# Reshaping a minibinder against an RNA polymerase sigma subunit

The target, from a Flavobacteriaceae RNA polymerase sigma subunit: MEEIEIIYKKYVDDLYSYGLHLNFNSDLVMDAIHNVFQKLILNKDLNYRNNIKPYLLKSVRNEIIDEYKRRKKLLPIDIDNEQIPFELDINVEDLILEKEAKIHLKNKIEAVLKSLSPRQREIIYLRYTQDYEYKQIAEILQITVPACRNLILKALKHLRSNNAGNFYLFLSHHTK

The starting 64-residue minibinder: MRRSDPESFELAIVKALLAAIFPSVPRRELARLLYAAMARYRSGEISAFEAIRDAGDELERRYR

This is the structural model for those sequences.
Amino acid sequence: MEEIEIIYKKYVDDLYSYGLHLNFNSDLVMDAIHNVFQKLILNKDLNYRNNIKPYLLKSVRNEIIDEYKRRKKLLPIDIDNEQIPFELDINVEDLILEKEAKIHLKNKIEAVLKSLSPRQREIIYLRYTQDYEYKQIAEILQITVPACRNLILKALKHLRSNNAGNFYLFLSHHTK
Amino acid sequence: MRRSDPESFELAIVKALLAAIFPSVPRRELARLLYAAMARYRSGEISAFEAIRDAGDELERRYR
């Protein structure tokens, strides 16, 4: 009970931020988080001793996906592997808020995000927000480690081919 | 609460773009340089744009 409450307080913000990228409905995301923790309370033997954060992310992801499948009106589609949405955060982040240059930077970042597939956006989020190793990401996404590595490399290759040069030139152009 | 919050998705994209530009640089080193620059942003010393540019310039100097 108290251990689970400590875990909840420690991770709820990360779970919420991740969940909002999967589904913009904050009430649904919080319901998914609470359902995961209710199950954890009932099944204290669940493996939270073995790196609980990837397990929680996986569990919240699965709850949100189950709701998404239900709303898509019972089509038997494997959404996990191909078409799961992973969208921009609708909340303002810390990174950019000062002046006209910040609007242009935000627009460039949004264009980069839109150039990626939802799968590519999700794997970049996991890799670069939390410094996860390939094994942890593979657990969250329920894929093999080689598949995870290939998805990350493909996403980076896409960024390099389509965005990196233009983004770096954009930064250099606004130097003065 | 926001000071202990995880990094934003936008910052993750900036890290990924820097990784694509500098493919030989370890991911943790990219993060370290960008985090150091962002600390100066949070203290009010520089803007977020300047922080990202400074991290990119440092990477260019060290790994070019």

The binder has three helices. Helix 1 lies along a largely hydrophobic target surface that includes Ile109, Leu113 and Tyr128. Helix 2 reaches the target's acidic Asp131 and Glu133, while helix 3 meets target Tyr168, Phe170 and Leu171.

All structures here are computed models, and the binding outcomes are predictions from them, not measurements. Each trial swaps binder residues in the baseline, the best design so far.

## Along helix 1

What do Arg2→Ser and Glu10→Asn do? Arg2, in the opening loop, has no regular partner, while Glu10 rests on target Ile109. The result is a poorer predicted binder that cannot be reliably placed on the target. Shorter asparagine may offer less packing surface, though either swap could be responsible.

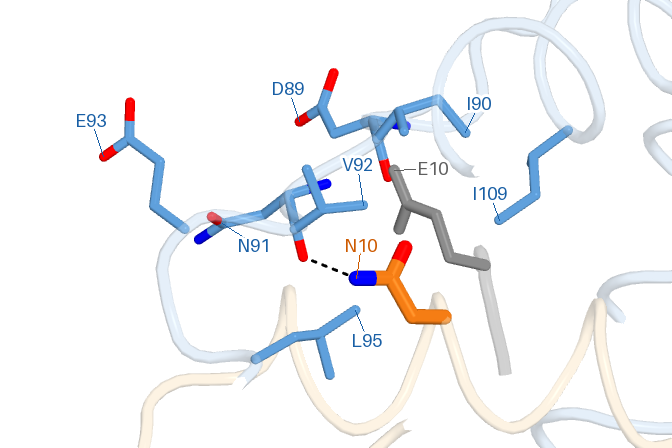
Glu10→Asn, with the old side chain gray, the new one orange and target residues, including Val92 and Ile109, blue. Only one of the repeated predictions is pictured each time, with dashes for its possible hydrogen bonds; the text follows the consensus of the predictions, so the two can differ.

How about Pro6→Gln, Ala16→Ile and Arg28→Lys? Pro6 grazes the target, Ala16 sits against target Ile124 and Tyr128, and Arg28 in helix 2 forms a salt bridge with target Glu133. This design is a poorer predicted binder, with no dependable bound arrangement. Branched isoleucine may be too bulky for alanine's space.

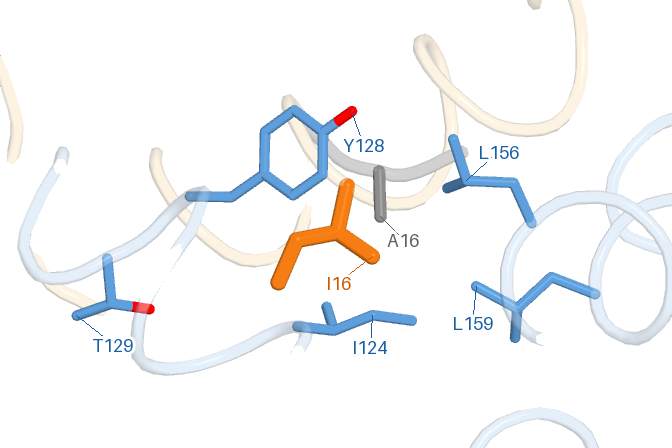
Ala16→Ile beside target Ile124 and Tyr128.

## Helix 3 and its neighbors

What follows from Asp5→Arg and Gly56→His? Loop residue Asp5 makes no lasting contact, and Gly56 in helix 3 only brushes target Tyr168. The pair gives a better predicted binder and becomes the baseline. His56 lies against that tyrosine, Arg5 stays free, and binder Ala20 gains target Leu156. A ring filling the space beside glycine plausibly helps, although it is not tested alone.

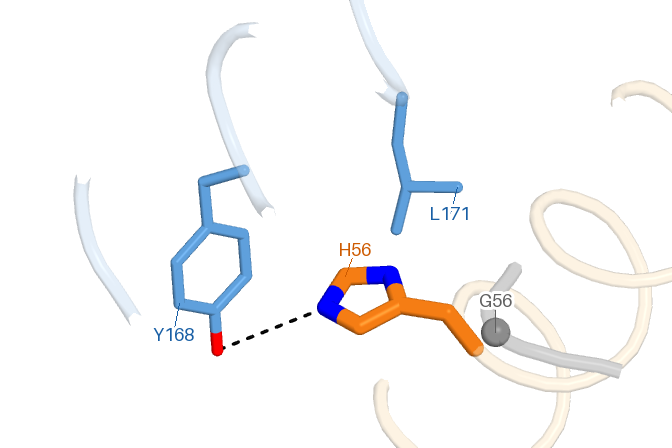
Gly56→His near target Tyr168 and Leu171.

How do Glu10→Leu and Phe49→Val fare? Glu10 touches target Leu88 and Ile109, while Phe49 in helix 3 nestles among target Ala101, Leu105, Phe170 and His174. They make a poorer predicted binder whose placement is uncertain. Valine may be too short to span phenylalanine's patch.

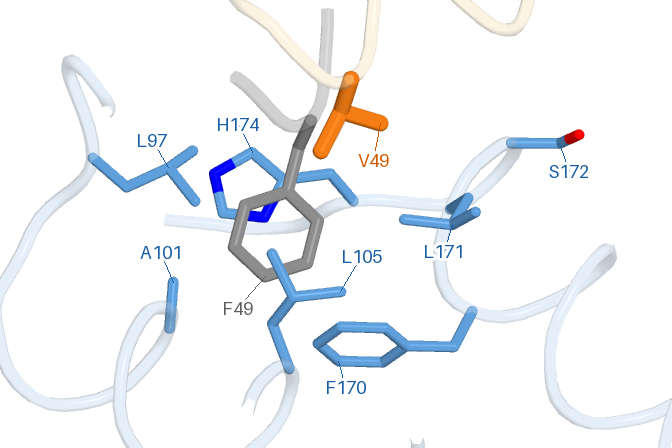
Phe49→Val among target Leu105, Phe170 and His174.

What happens with Ile13→Val and Ile21→Glu, both in helix 1? Ile13 contacts target Ile109, Val112 and Leu113, whereas Ile21 skims target Ala164 and Phe167. This is a better predicted binder, so both swaps stay. Val13 keeps the same hydrophobic partners, Glu21 leans on target Tyr168, and binder Glu50 and Arg53 engage target Thr175. Position 21 may be exposed enough to suit a polar side chain.

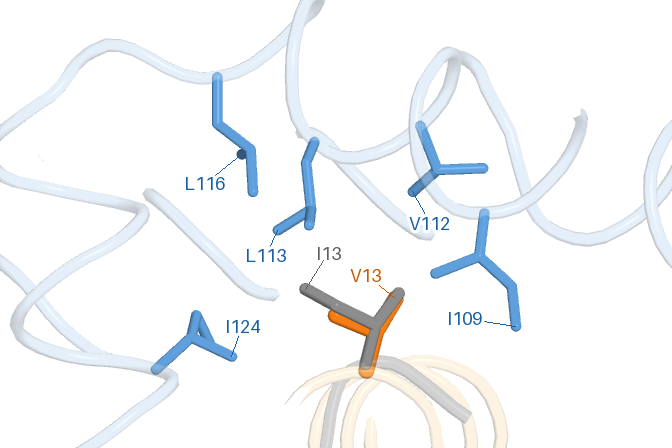
Ile13→Val against target Ile109, Val112 and Leu113.

And Pro26→Ser, Leu33→Glu and Phe49→Met? Neither loop residue Pro26 nor Leu33 in helix 2 steadily touches the target. Phe49 currently meets target His104, Leu105, Phe170, Leu171 and His174. A better predicted binder emerges and takes over as baseline. Met49 covers much the same patch, trading target His104 for Ala101, while Ser26 and Glu33 remain unengaged. Long, flexible methionine may fit more comfortably, but the other swaps could contribute through the fold.

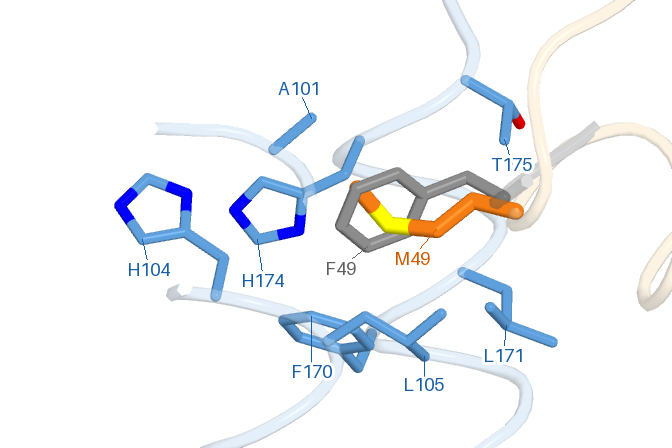
Phe49→Met amid target Ala101, Leu105, Phe170 and Leu171.

## Around target Tyr128 and the Leu88 loop

Where do Ala19→Met, Glu21→Asp and Arg27→Trp lead? Ala19 touches target Tyr128, and Glu21 makes a backbone hydrogen bond to target Arg160. From helix 2, Arg27 pairs with target Asp131 and hydrogen-bonds to the target backbone at Arg127 and Tyr132. The design is a far poorer predicted binder, and it shifts position. Met19 retains its partner and Asp21 forms a salt bridge with target Arg160, but Trp27 finds no steady contact. Losing arginine's charge and hydrogen bonds is a likely cause.

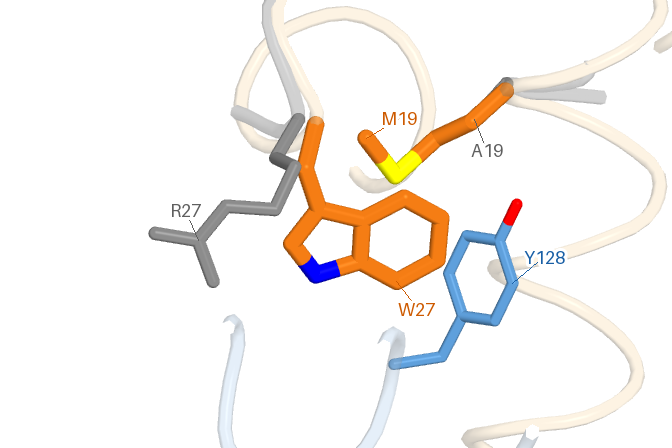
Arg27→Trp and Ala19→Met with target Tyr128, the old binder overlaid on the new pose.

What comes of Glu10→Val and Ala12→Gly? Glu10 lies against target Leu88 and Ile109 and pairs with target Lys106, while Ala12 meets target Tyr128 and Thr129. Predicted binding is about unchanged, and the baseline stays. Both new residues touch the target only lightly. Binder Val14 gains target Phe167 and binder Lys15 forms a salt bridge with target Asp131, perhaps offsetting the losses.

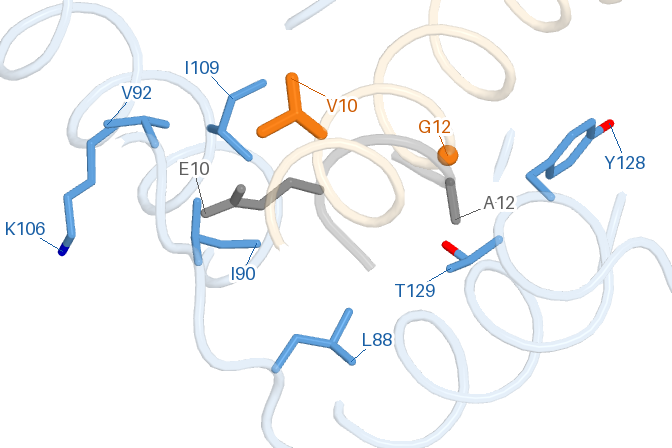
Glu10→Val and Ala12→Gly with target Lys106, Ile109 and Tyr128.

What if Glu10→Val comes with Phe9→Leu instead? Next to Glu10, Phe9 reaches broadly across target His21, Phe86, Leu88, Leu113, Arg121 and Tyr125. This is a comparable predicted binder and is not kept. The binder shifts, with Leu9 retaining only target Tyr125 and Val14 again meeting target Phe167. Packing elsewhere may compensate for the missing ring.

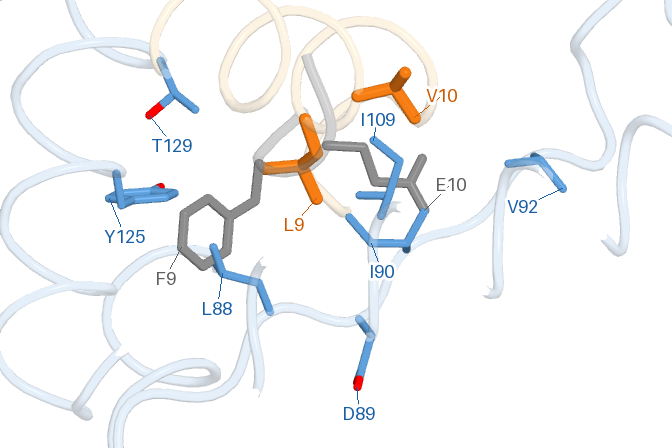
Phe9→Leu and Glu10→Val near target Leu88, Ile90 and Tyr125.

## Helix 2 and the adjoining helix 1

How does the design respond to Glu29→Asp and Ala37→Pro? Both sit in helix 2 without regular target partners. It becomes a much poorer predicted binder. Neither replacement engages the target, yet binder Glu10, Glu21 and Arg27 lose polar contacts. Proline cannot donate a backbone hydrogen bond, so it may distort the helix and disturb the interface indirectly.

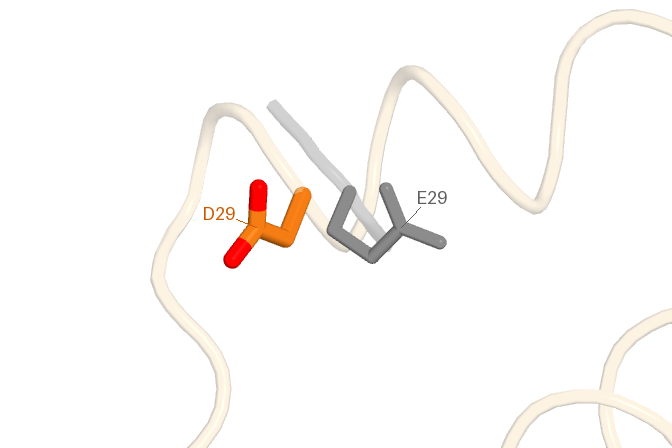
Glu29→Asp, with no target residue near enough to draw.

What about Glu7→Gln, Ala19→Val and Glu21→Tyr? Glu7 grazes target Tyr128 and Thr129, Ala19 rests on that tyrosine, and Glu21 has its backbone bond to target Arg160. The outcome is a far poorer predicted binder with no convincing placement. Crowding at position 19 or 21 is possible, but there are no reliable contacts to show it.

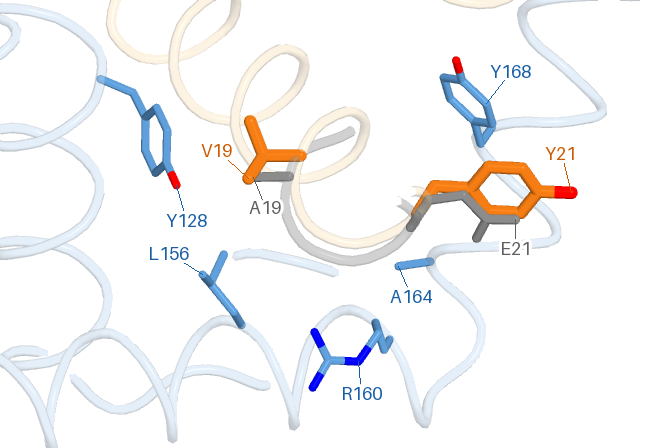
Ala19→Val and Glu21→Tyr with target Tyr128, Arg160 and Tyr168.

## The start of helix 1

What is the effect of Arg5→Asn and Phe9→Gln? In this baseline, Arg5 forms a salt bridge with target Glu93, and Phe9 occupies its broad patch around target Leu113 and Tyr125. The swaps yield a much poorer predicted binder. Asn5 loses the bridge, and Gln9 exchanges the packing for a hydrogen bond to the backbone of target Asp89. That bond probably cannot repay the lost hydrophobic burial and charge pairing.

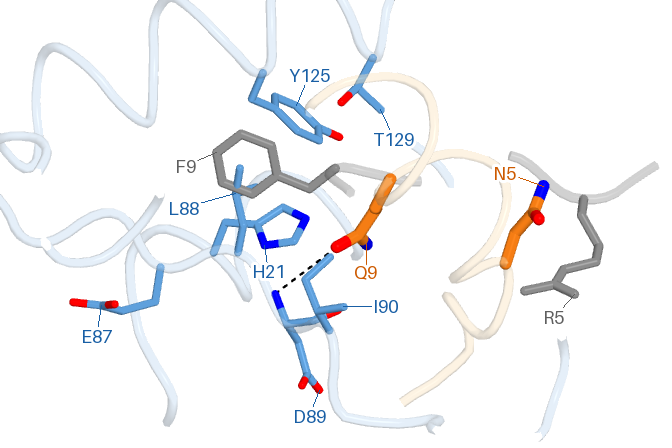
Phe9→Gln and Arg5→Asn near target Leu88, Asp89 and Tyr125.

How do Pro6→Ala and Ala12→Gly compare? Pro6 skims target Asp14 and Ser17, and Ala12 sits on target Tyr128 and Thr129. The design is about as good a predicted binder as the baseline, which remains. Ala6 has no steady partner and Gly12 makes only glancing contact, while binder Lys15 again pairs with target Asp131. Neither original side chain seems essential.

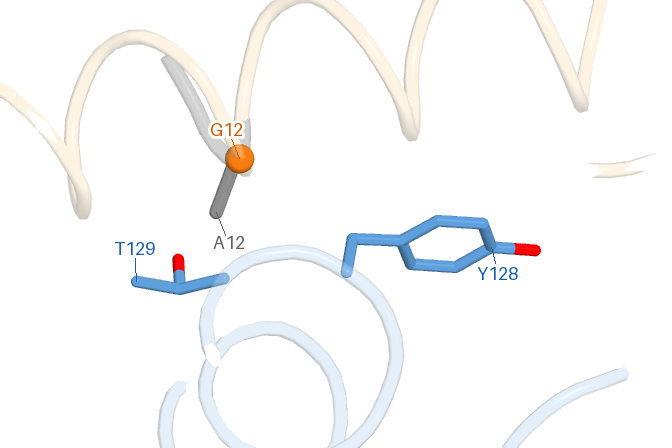
Ala12→Gly beside target Tyr128 and Thr129.

What do Phe9→Tyr, Ala12→Ile and Lys15→Leu bring? Phe9 and Ala12 hold the patches just described, while Lys15 lies along target Tyr128 and hydrogen-bonds to its backbone. Together they produce a far poorer predicted binder. Tyr9 now meets target Leu88, Asp89, Ile109 and Leu113, and Ile12 meets target Ile124, Tyr125 and Thr129. Leu15 keeps the packing but loses the hydrogen bond. That loss, or the added bulk nearby, may explain the drop.

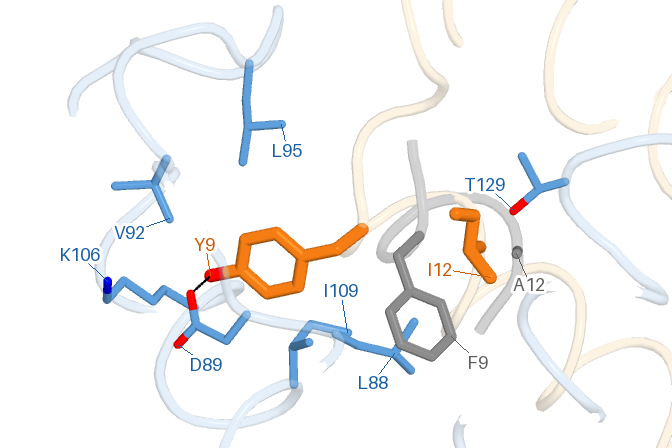
Phe9→Tyr and Ala12→Ile with target Leu88, Ile109 and Thr129.

## Across helices 1 and 3

What results from Glu7→His, Phe22→Ile and Arg53→Leu? Glu7 brushes target Tyr128 and Thr129, loop residue Phe22 grazes target Arg160, and Arg53 in helix 3 hydrogen-bonds to target Thr175. This is a much poorer predicted binder, and its bound position is unresolved. Leucine's side chain cannot make arginine's hydrogen bonds, which may be part of the cost.

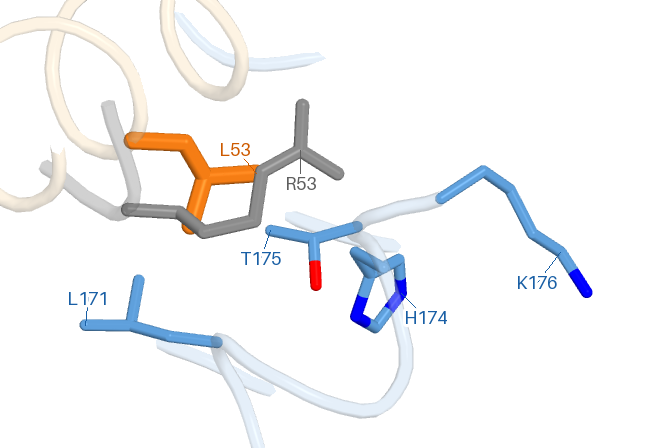
Arg53→Leu near target His174 and Thr175.

What happens when Phe9→Leu, Glu10→Val and Ala12→Gly are combined? Phe9's partners include target Leu113 and Tyr125, Glu10 pairs with target Lys106, and Ala12 meets target Tyr128 and Thr129. The combination is a better predicted binder and becomes the baseline. The binder shifts, setting Leu9 against target Ile90 and Tyr125, while Val10 and Gly12 touch only lightly. Binder Val14, Lys15 and Ala19 gain target Phe167, Asp131 and Leu156, respectively. Since the pairs tried earlier leave predicted binding level, trimming all three side chains may be what lets the helix settle more favorably.

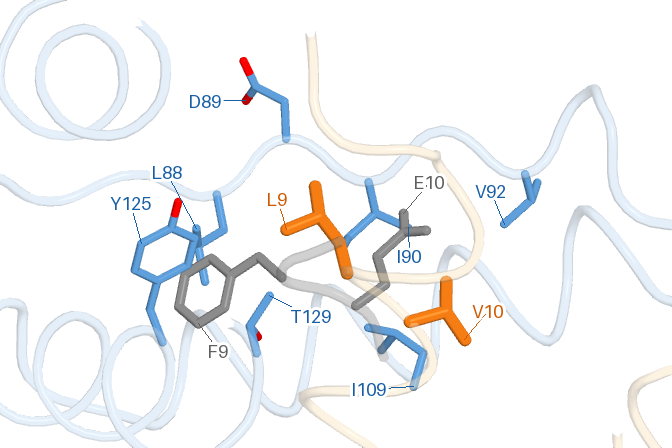
Phe9→Leu and Glu10→Val beside target Ile90, Val92 and Tyr125.

## The whole interface

That design is the overall best, a far better predicted binder than the start, with a confidently modeled interface. It carries Asp5→Arg, Phe9→Leu, Glu10→Val, Ala12→Gly, Ile13→Val, Ile21→Glu, Pro26→Ser, Leu33→Glu, Phe49→Met and Gly56→His.

Its sequence: MRRSRPESLVLGVVKALLAAEFPSVSRRELARELYAAMARYRSGEISAMEAIRDAHDELERRYR

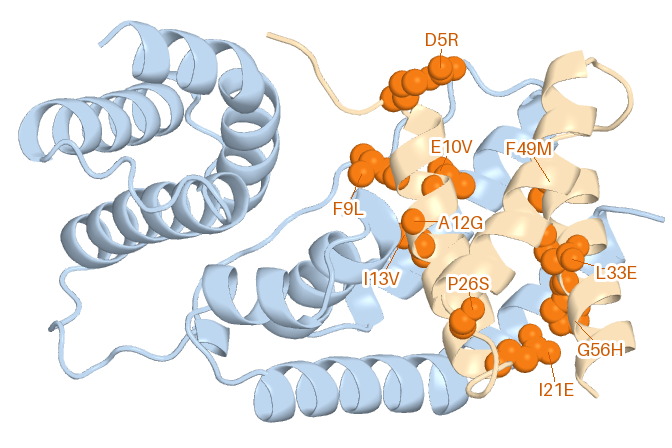
The final complex, with the target pale blue, the binder pale orange and side chains that differ from the start as orange spheres.

The predictions favor a compact hydrophobic face on binder helix 1: Leu9, Val13, Val14 and Leu17, with small alanines at 16, 19 and 20. Leu9 is favored in the company of Val10 and Gly12. Binder Lys15 and Arg27 supply positive charge for target Asp131 and Glu133, plus hydrogen bonds to the nearby backbone. On helix 3, the models favor a long hydrophobic side chain at 49, a hydrogen-bond donor at 53 facing target Thr175, and histidine at 56 against target Tyr168.

Because the swaps come in groups, the cautions are inferences. The predictions lean against extra bulk at binder positions 16 and 19, glutamine or tyrosine at 9, valine at 49, proline within helix 2, and hydrophobic replacements for Lys15, Arg27 or Arg53.